# A minibinder against a MarR family protein: side chains at the interface

A proline sits near the start of an exposed helix on the target, a MarR family protein from Pseudomonadota. Together with nearby leucine, isoleucine and valine side chains, its ring forms a nonpolar ridge bordered by arginines. A 93-residue minibinder lays its first and third helices against this ridge. All structures and binding outcomes here are computed, not measured.

Target sequence: MNDFIQAQGTAFLAHLLRRLADELVQGAAEWYPTVGVNAPPRTLSTLVALDEHGPLGVTELAGRLRQSHPLVIVWIRELSRLSLVEQTDDPVDRRRTVVRLTAAGRREVVKARAALQVMAEASRGLLALAGSGTWDALWAMERGCRERPFVERLRAAAAKGEARASRKQAATAPRRRPAARAR

Starting binder: SELEDVVYNAFQARAAFKSAAKEVLKGNENSREAAKKLAKAYEEALKKAFKLIEKLIKEEKSKGQKGDDKEIYKAFKKYKKEDKGLIKFVRKS

Modelled complex:
Amino acid sequence: MNDFIQAQGTAFLAHLLRRLADELVQGAAEWYPTVGVNAPPRTLSTLVALDEHGPLGVTELAGRLRQSHPLVIVWIRELSRLSLVEQTDDPVDRRRTVVRLTAAGRREVVKARAALQVMAEASRGLLALAGSGTWDALWAMERGCRERPFVERLRAAAAKGEARASRKQAATAPRRRPAARAR
Amino acid sequence: SELEDVVYNAFQARAAFKSAAKEVLKGNENSREAAKKLAKAYEEALKKAFKLIEKLIKEEKSKGQKGDDKEIYKAFKKYKKEDKGLIKFVRKS
């Protein structure tokens, strides 16, 4: 049976990507607890960053994760409620706070890294269904959106379509003033 | 979580508004109606965020906890202040 969204073509790219993301998020949410990972999956990159770089402030975390400050603060709040991280004054600049792993957080990271290896293997299997270049293609799309916001691609496509419609209308319309009467 | 969703939605609404408003600043008046709609959506998302964060701050205050939610509040208050003039600009005829 053909998928209705697939039949509609690339106009529903975002719908397809949302379906794939929802599937992965659901699978992660179901699976991580069974392997002893208690941290929410979206916070795992924060735990890894703190493990690799030691204590970091919110700005440093947001920069490394390419996420907004408010969202990173929410993730830190969630991890703190689980006693996996703590916030302390920066010993060099007391106006600044840093986030660091607790002893429980360091144990969680060990479990998280093992689970992330399994996640990576499963992800490679999924990507392999689409061919050997799929991972690089997804990252090329991500870079493309960073370099040129998607709305600019929409605006360009709309302008191109308007130019085509004007040429077609002029070619078939009764003689009258040129496209300045675009209406 | 509810807090994560609300914070994410407010940030996304802000980004969309600012993108459209930038076009209006460049003189693209075709973008003004979209910028007005996005300003309204952004303001609505901010109201939801402030409501939830204020509730959470009250709960933290009763327990003497650190002000993690206060930092989220400060960030959005700063955004609201920074964006106030731009919102008024896109709404002017």

Each mutant is made from the current lead and compared with it, beginning with the starting binder.

## The ridge and its flanks

A75D puts a carboxylate on binder helix 3, where Ala75 only grazes the target's Pro70. Computed binding is about unchanged, and the edit is not kept. Asp75 hydrogen bonds to target His69 and rests against both His69 and Pro70, while binder Asp68 picks up contact with target Ile73. The cost of stripping water from a charged group may cancel what these contacts offer.

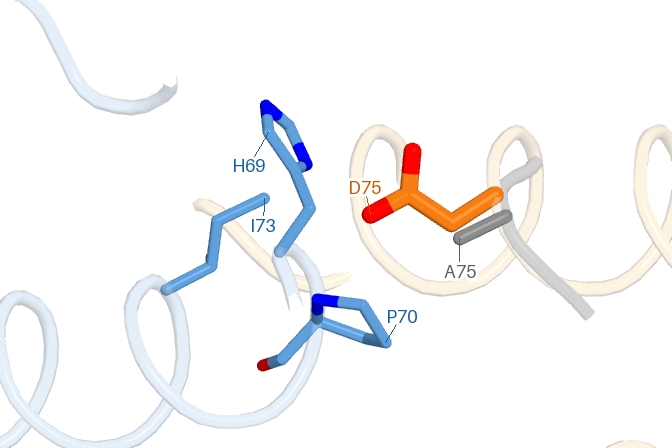
A75D beside target His69, Pro70 and Ile73, with the old side chain in gray, the new one in orange and target residues in blue. The close-ups each come from a single predicted structure, whose polar contacts are dashed; a bond that most other predictions lack is treated as absent in the text.

E4D shortens an acidic side chain on binder helix 1. Glu4 lies against the target's Arg42 and Leu71, forms a salt bridge with Arg42 and hydrogen bonds to Trp75, close to the like charge of Glu78. The mutant comes out far behind in the prediction. It has no reliable bound arrangement to inspect, but one possibility is that aspartate falls short of its partners while still being repelled by target Glu78.

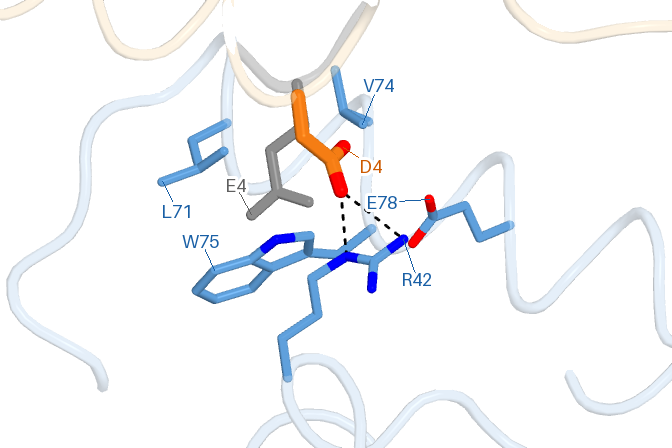
E4D among target Arg42, Leu71, Val74, Trp75 and Glu78.

L56W enlarges Leu56 on binder helix 2, a residue that just brushes target Arg77. By the model, this mutant is less likely to bind, so leucine stays. The binder cannot be placed on the target with confidence, which leaves the cause open. A bulky indole might disturb the way the binder's own helices fit together.

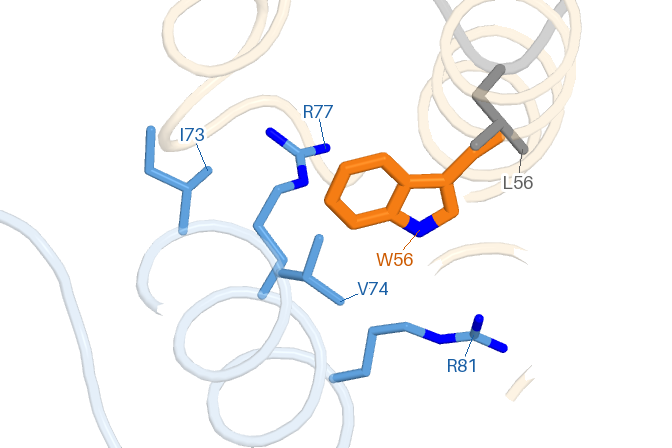
L56W with target Ile73, Val74, Arg77 and Arg81.

## The patch around target Ile73 and Arg77

E71M removes the charge from binder Glu71, which leans on target Ile73. The prediction puts the mutant level with the current lead, and it is set aside. Met71 keeps that contact and reaches target Gln87. Elsewhere, binder Asp68 meets target Arg77, and binder Ser1 loses its hydrogen bond to target Glu78. These small gains and losses appear to balance.

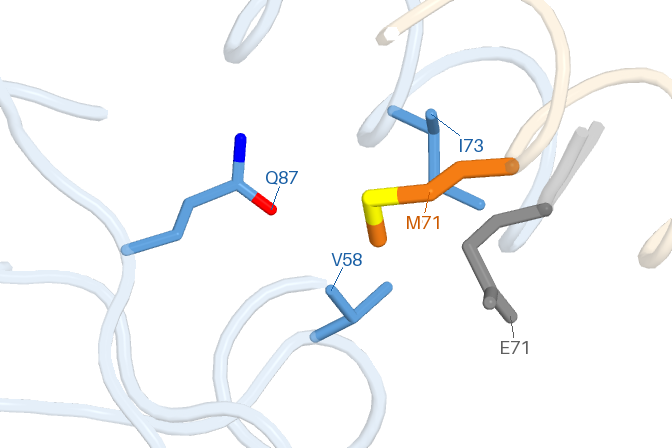
E71M near target Val58, Ile73 and Gln87.

D68F puts an aromatic ring on helix 3 in place of binder Asp68, which hydrogen bonds to target Gln87. Computed binding goes up, and this mutant becomes the current lead. Phe68 settles against the target's Ile73, Ile76, Arg77 and Ser80, and binder Glu71 gains a hydrogen bond to target Thr97. Covering the isoleucines and the hydrocarbon stem of the arginine is probably worth more than a polar contact that water can easily replace.

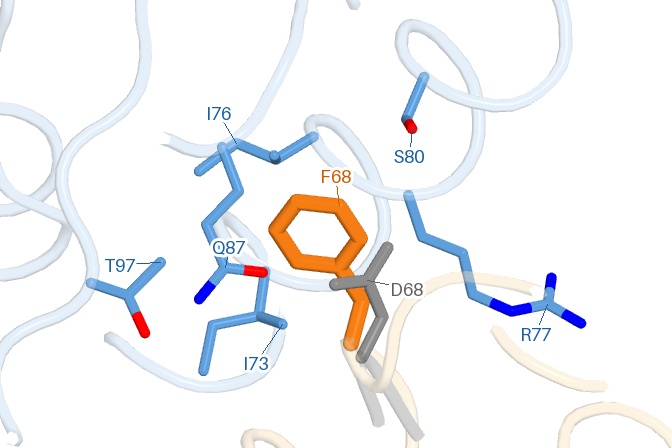
D68F with target Ile73, Ile76, Arg77, Ser80, Gln87 and Thr97.

L56E makes binder Leu56 acidic, at the fringe of target Arg77. The result is expected to be a weaker binder and is dropped. Yet Glu56 forms salt bridges with target Arg77 and Arg81, and binder Glu60 also pairs with Arg81, so the new contacts do not explain the decline. Since tryptophan also falls behind here, leucine may be supporting the binder's own fold.

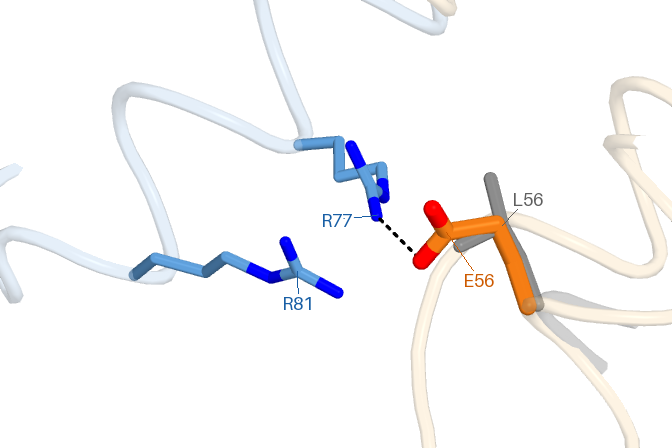
L56E alongside target Arg77 and Arg81.

E4V+F68M changes both contacting helices. In the current lead, binder Glu4 engages target Arg42, Leu71, Val74 and Trp75, while binder Phe68 covers target Ile73, Ile76, Arg77 and Ser80. The pair comes out behind in the prediction, and neither edit is kept. Val4 touches only target Arg42, without a salt bridge. Met68 holds most of the patch, trading target Ser80 for Gln87, and binder Glu71 loses its bond to target Thr97. Either the missing polar contacts or the loss of the rigid ring could be responsible.

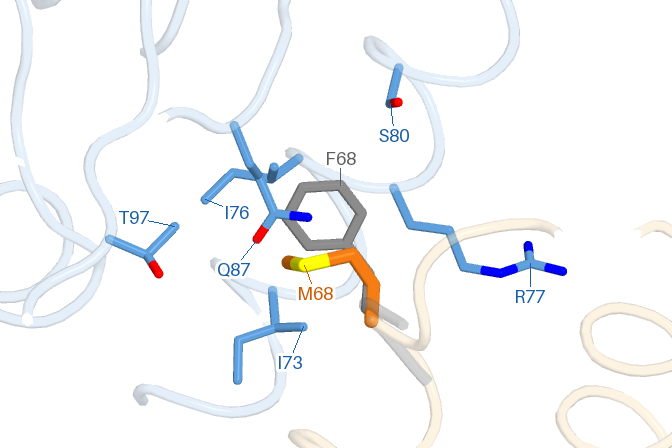
F68M facing target Ile73, Ile76, Arg77, Ser80 and Gln87.

## Around target Pro70 and Val74

F11D+A75L alters binder Phe11, which rests on Ser68 in a target loop, and binder Ala75, which scarcely reaches target His69 and Pro70. This mutant is more likely to bind, by the model, and both edits join the current lead. Asp11 hydrogen bonds to the serine, and Leu75 makes fuller contact with the histidine and proline. A polar partner for a hydroxyl and a larger nonpolar cover for the rings both make chemical sense, but their contributions cannot be separated.

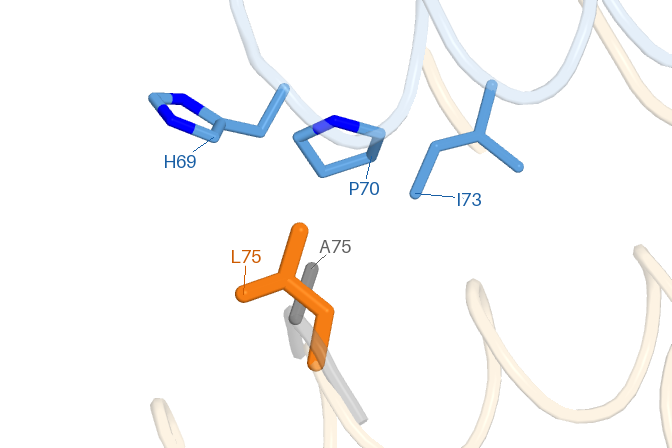
A75L next to target His69, Pro70 and Ile73.

E4V+E71V replaces two binder glutamates: Glu4, in contact with target Arg42, Val74 and Trp75, and Glu71, which lies on target Ile73 and bonds to Thr97. Computed binding holds roughly steady, and the current lead is retained. The polar contacts disappear, but Val4 touches target Val74, Val71 stays on target Ile73, and binder Phe68 reaches target Thr97. The Arg42 salt bridge thus seems dispensable in this setting, although one edit could be masking the other's cost.

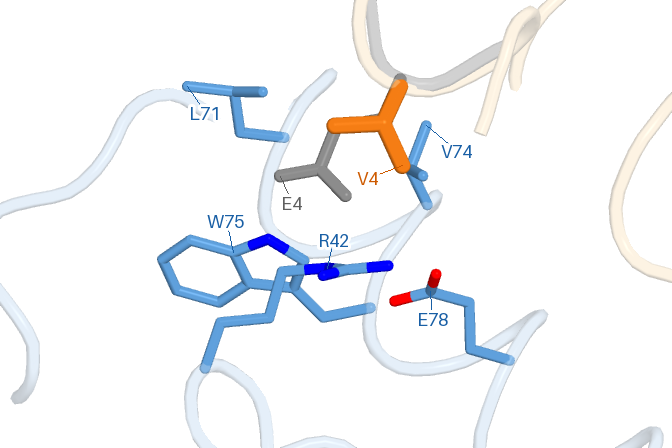
E4V with target Arg42, Leu71, Val74, Trp75 and Glu78.

V7L adds a carbon to binder Val7, which nestles against the target's Pro70, Leu71 and Val74. Computed binding goes down, so valine remains. Although larger, Leu7 only skims Pro70 and Val74. On helix 3, binder Phe68 leaves target Ile73 and gains Thr97, while binder Ile72 loses target Val74. Leucine's shape probably fits the ridge poorly, shifting the neighboring helix too.

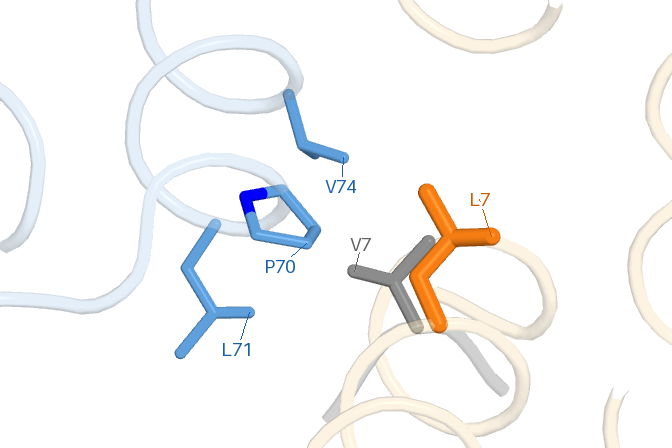
V7L opposite target Pro70, Leu71 and Val74.

## The charged rim and the adjoining ridge

S1R places a long, positive side chain at the binder's amino terminus, where Ser1 makes only marginal contact with target Glu78. The mutant is about as likely to bind as the current lead, by the model, and is not adopted. Arg1 ends up near the like charge of target Arg42 and forms no salt bridge with Glu78. A mobile chain end may easily accommodate that repulsion.

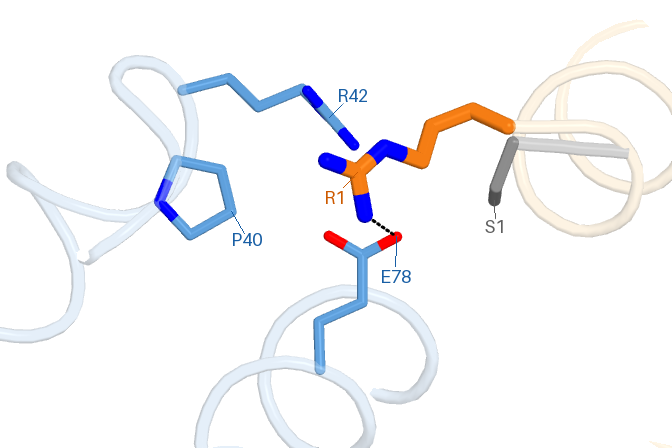
S1R near target Pro40, Arg42 and Glu78.

G64K gives a side chain to binder Gly64, which lies early in helix 3 and has no consistent contact with the target. The mutant comes out ahead in the prediction and becomes the current lead. Lys64 makes no lasting target contact either, but its neighbor Gln65 now hydrogen bonds to the backbone of target Arg77. The effect is probably indirect: lysine favors a helix more than flexible glycine does and may steady this stretch.

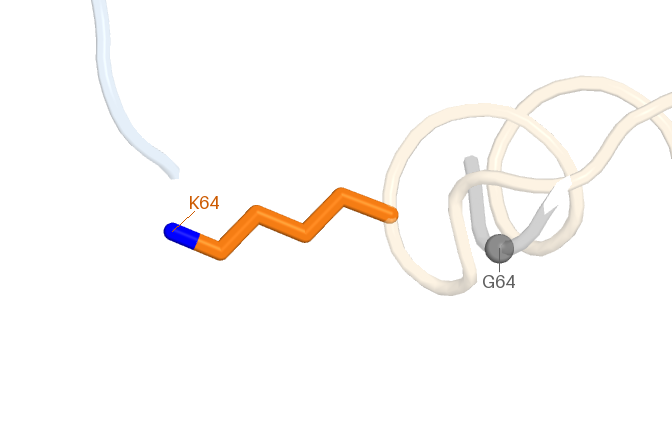
G64K, with the old binder laid onto the new pose and no target residue close enough to draw.

V7F brings an aromatic ring to the spot where binder Val7 meets target Pro70, Leu71 and Val74. A weaker binder is expected, and the edit is discarded. Phe7 retains only Val74, and the binder's Leu3, Glu71 and Ile72 come away from target Arg77, Ile73 and Val74, respectively. New contacts join binder Asp11 to target Pro70, Glu60 to target Arg77 and Gln65 to target Ser80. The pattern suggests that the ring pushes the binder into a less snug position.

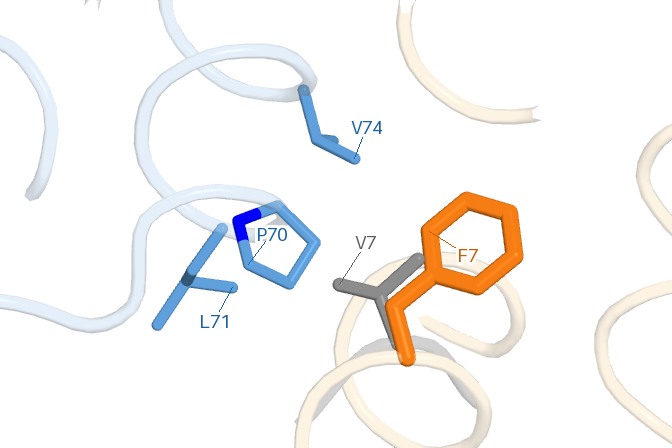
V7F beside target Pro70, Leu71 and Val74.

Q65W replaces binder Gln65, which bonds to the backbone of target Arg77 and lies along target Arg81. Computed binding goes down, and glutamine is kept. Trp65 still rests on Arg81, but the backbone hydrogen bond is gone. Extra aromatic surface apparently cannot make up for a well-placed amide at this edge.

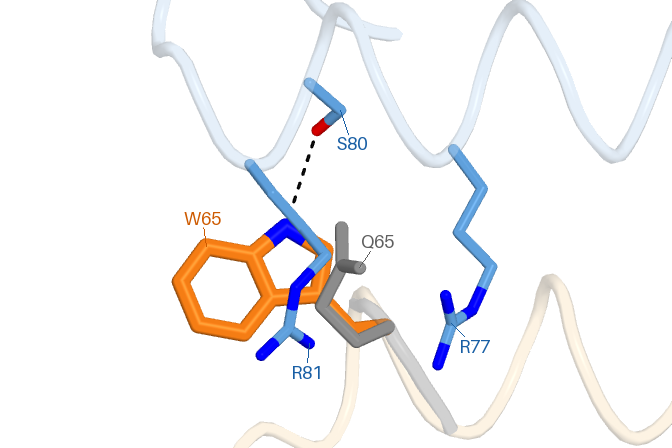
Q65W with target Arg77, Ser80 and Arg81.

## The Pro70 end of the ridge and target Arg155

L75R introduces a positive charge where binder Leu75 covers target His69 and Pro70. The prediction puts this mutant behind the current lead, which stands. Arg75 touches the same residues, so the contacts alone do not account for the difference. Its charge may be costly to shield from water here, or unwelcome on a target surface already rich in arginine.

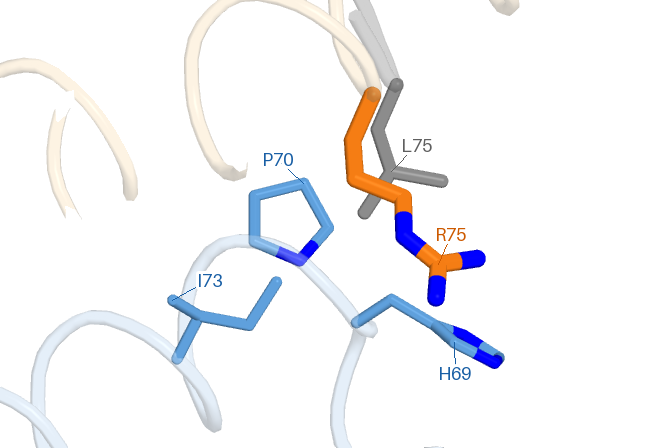
L75R against target His69, Pro70 and Ile73.

V7W+E23S edits binder Val7, seated on target Pro70, Leu71 and Val74, along with binder Glu23, which lies against target Arg155 in a salt bridge. The model finds this mutant far less likely to bind, and neither edit is carried forward. Trp7 contacts only Val74, and Ser23 offers Arg155 just a hydrogen bond. Excess bulk at binder position 7 would agree with the leucine and phenylalanine results, though the lost salt bridge may share the blame.

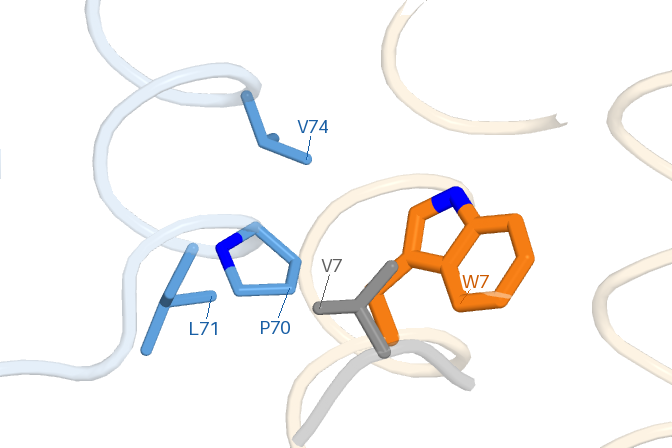
V7W facing target Pro70, Leu71 and Val74.

Y79F removes the hydroxyl from binder Tyr79, which sits against target Pro70. Computed binding is essentially the same, and tyrosine stays. Phe79 preserves the proline contact, suggesting that the ring does the work here and the hydroxyl adds little.

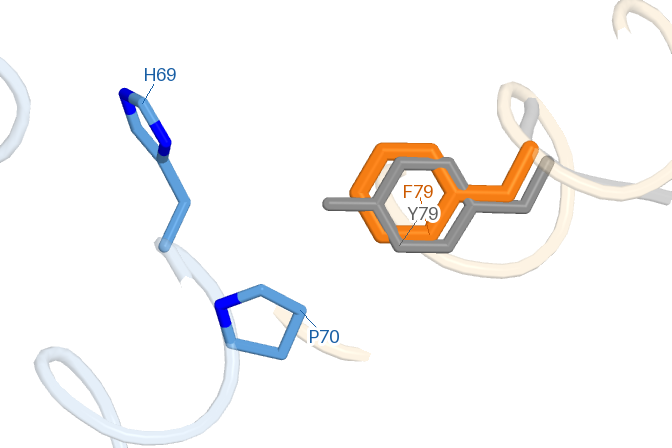
Y79F near target His69 and Pro70.

## The whole interface

The best design of the series carries F11D+G64K+D68F+A75L. It comes out far ahead of the starting binder in the prediction, and its interface is modelled with confidence.

Final sequence: SELEDVVYNADQARAAFKSAAKEVLKGNENSREAAKKLAKAYEEALKKAFKLIEKLIKEEKSKKQKGFDKEIYKLFKKYKKEDKGLIKFVRKS

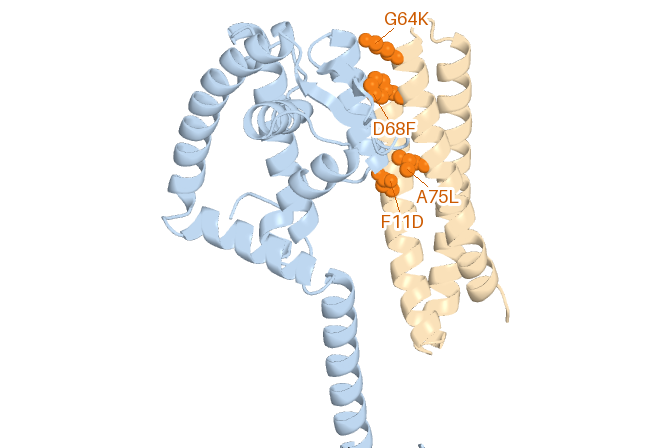
The whole final complex, with the target in pale blue, the binder in pale orange and side chains that differ from the start as orange spheres.

The predictions favor a closely fitted, nonpolar cover for the target's ridge. Binder position 7 suits a compact valine against target Pro70, Leu71 and Val74, while position 68 has room for a phenylalanine over target Ile73, Ile76 and Arg77. The binder's Leu75, Phe76 and an aromatic ring at 79 gather around target Pro70, and its Leu3 and Ile72 meet target Val74. Of these, Leu3, Ile72 and Phe76 are never varied, so their roles rest on the modelled structure alone.

Around the rim, the favored design supplies polar partners. Binder Gln65 bonds to the target backbone, with a helix-friendly lysine beside it at 64, and binder Asp11, introduced together with Leu75, bonds to target Ser68. The binder's Glu4, Glu23, Glu60 and Asp69 pair with target Arg42, Arg155, Arg81 and Arg77, respectively, though not every bridge is shown to be necessary. Binder positions 1 and 71 appear tolerant of the changes tried.

On the binder, the predictions argue against larger side chains at 7, aspartate at 4, tryptophan at 65 and arginine at 75. They also favor leaving Leu56 in place, even when a replacement offers new salt bridges to the target.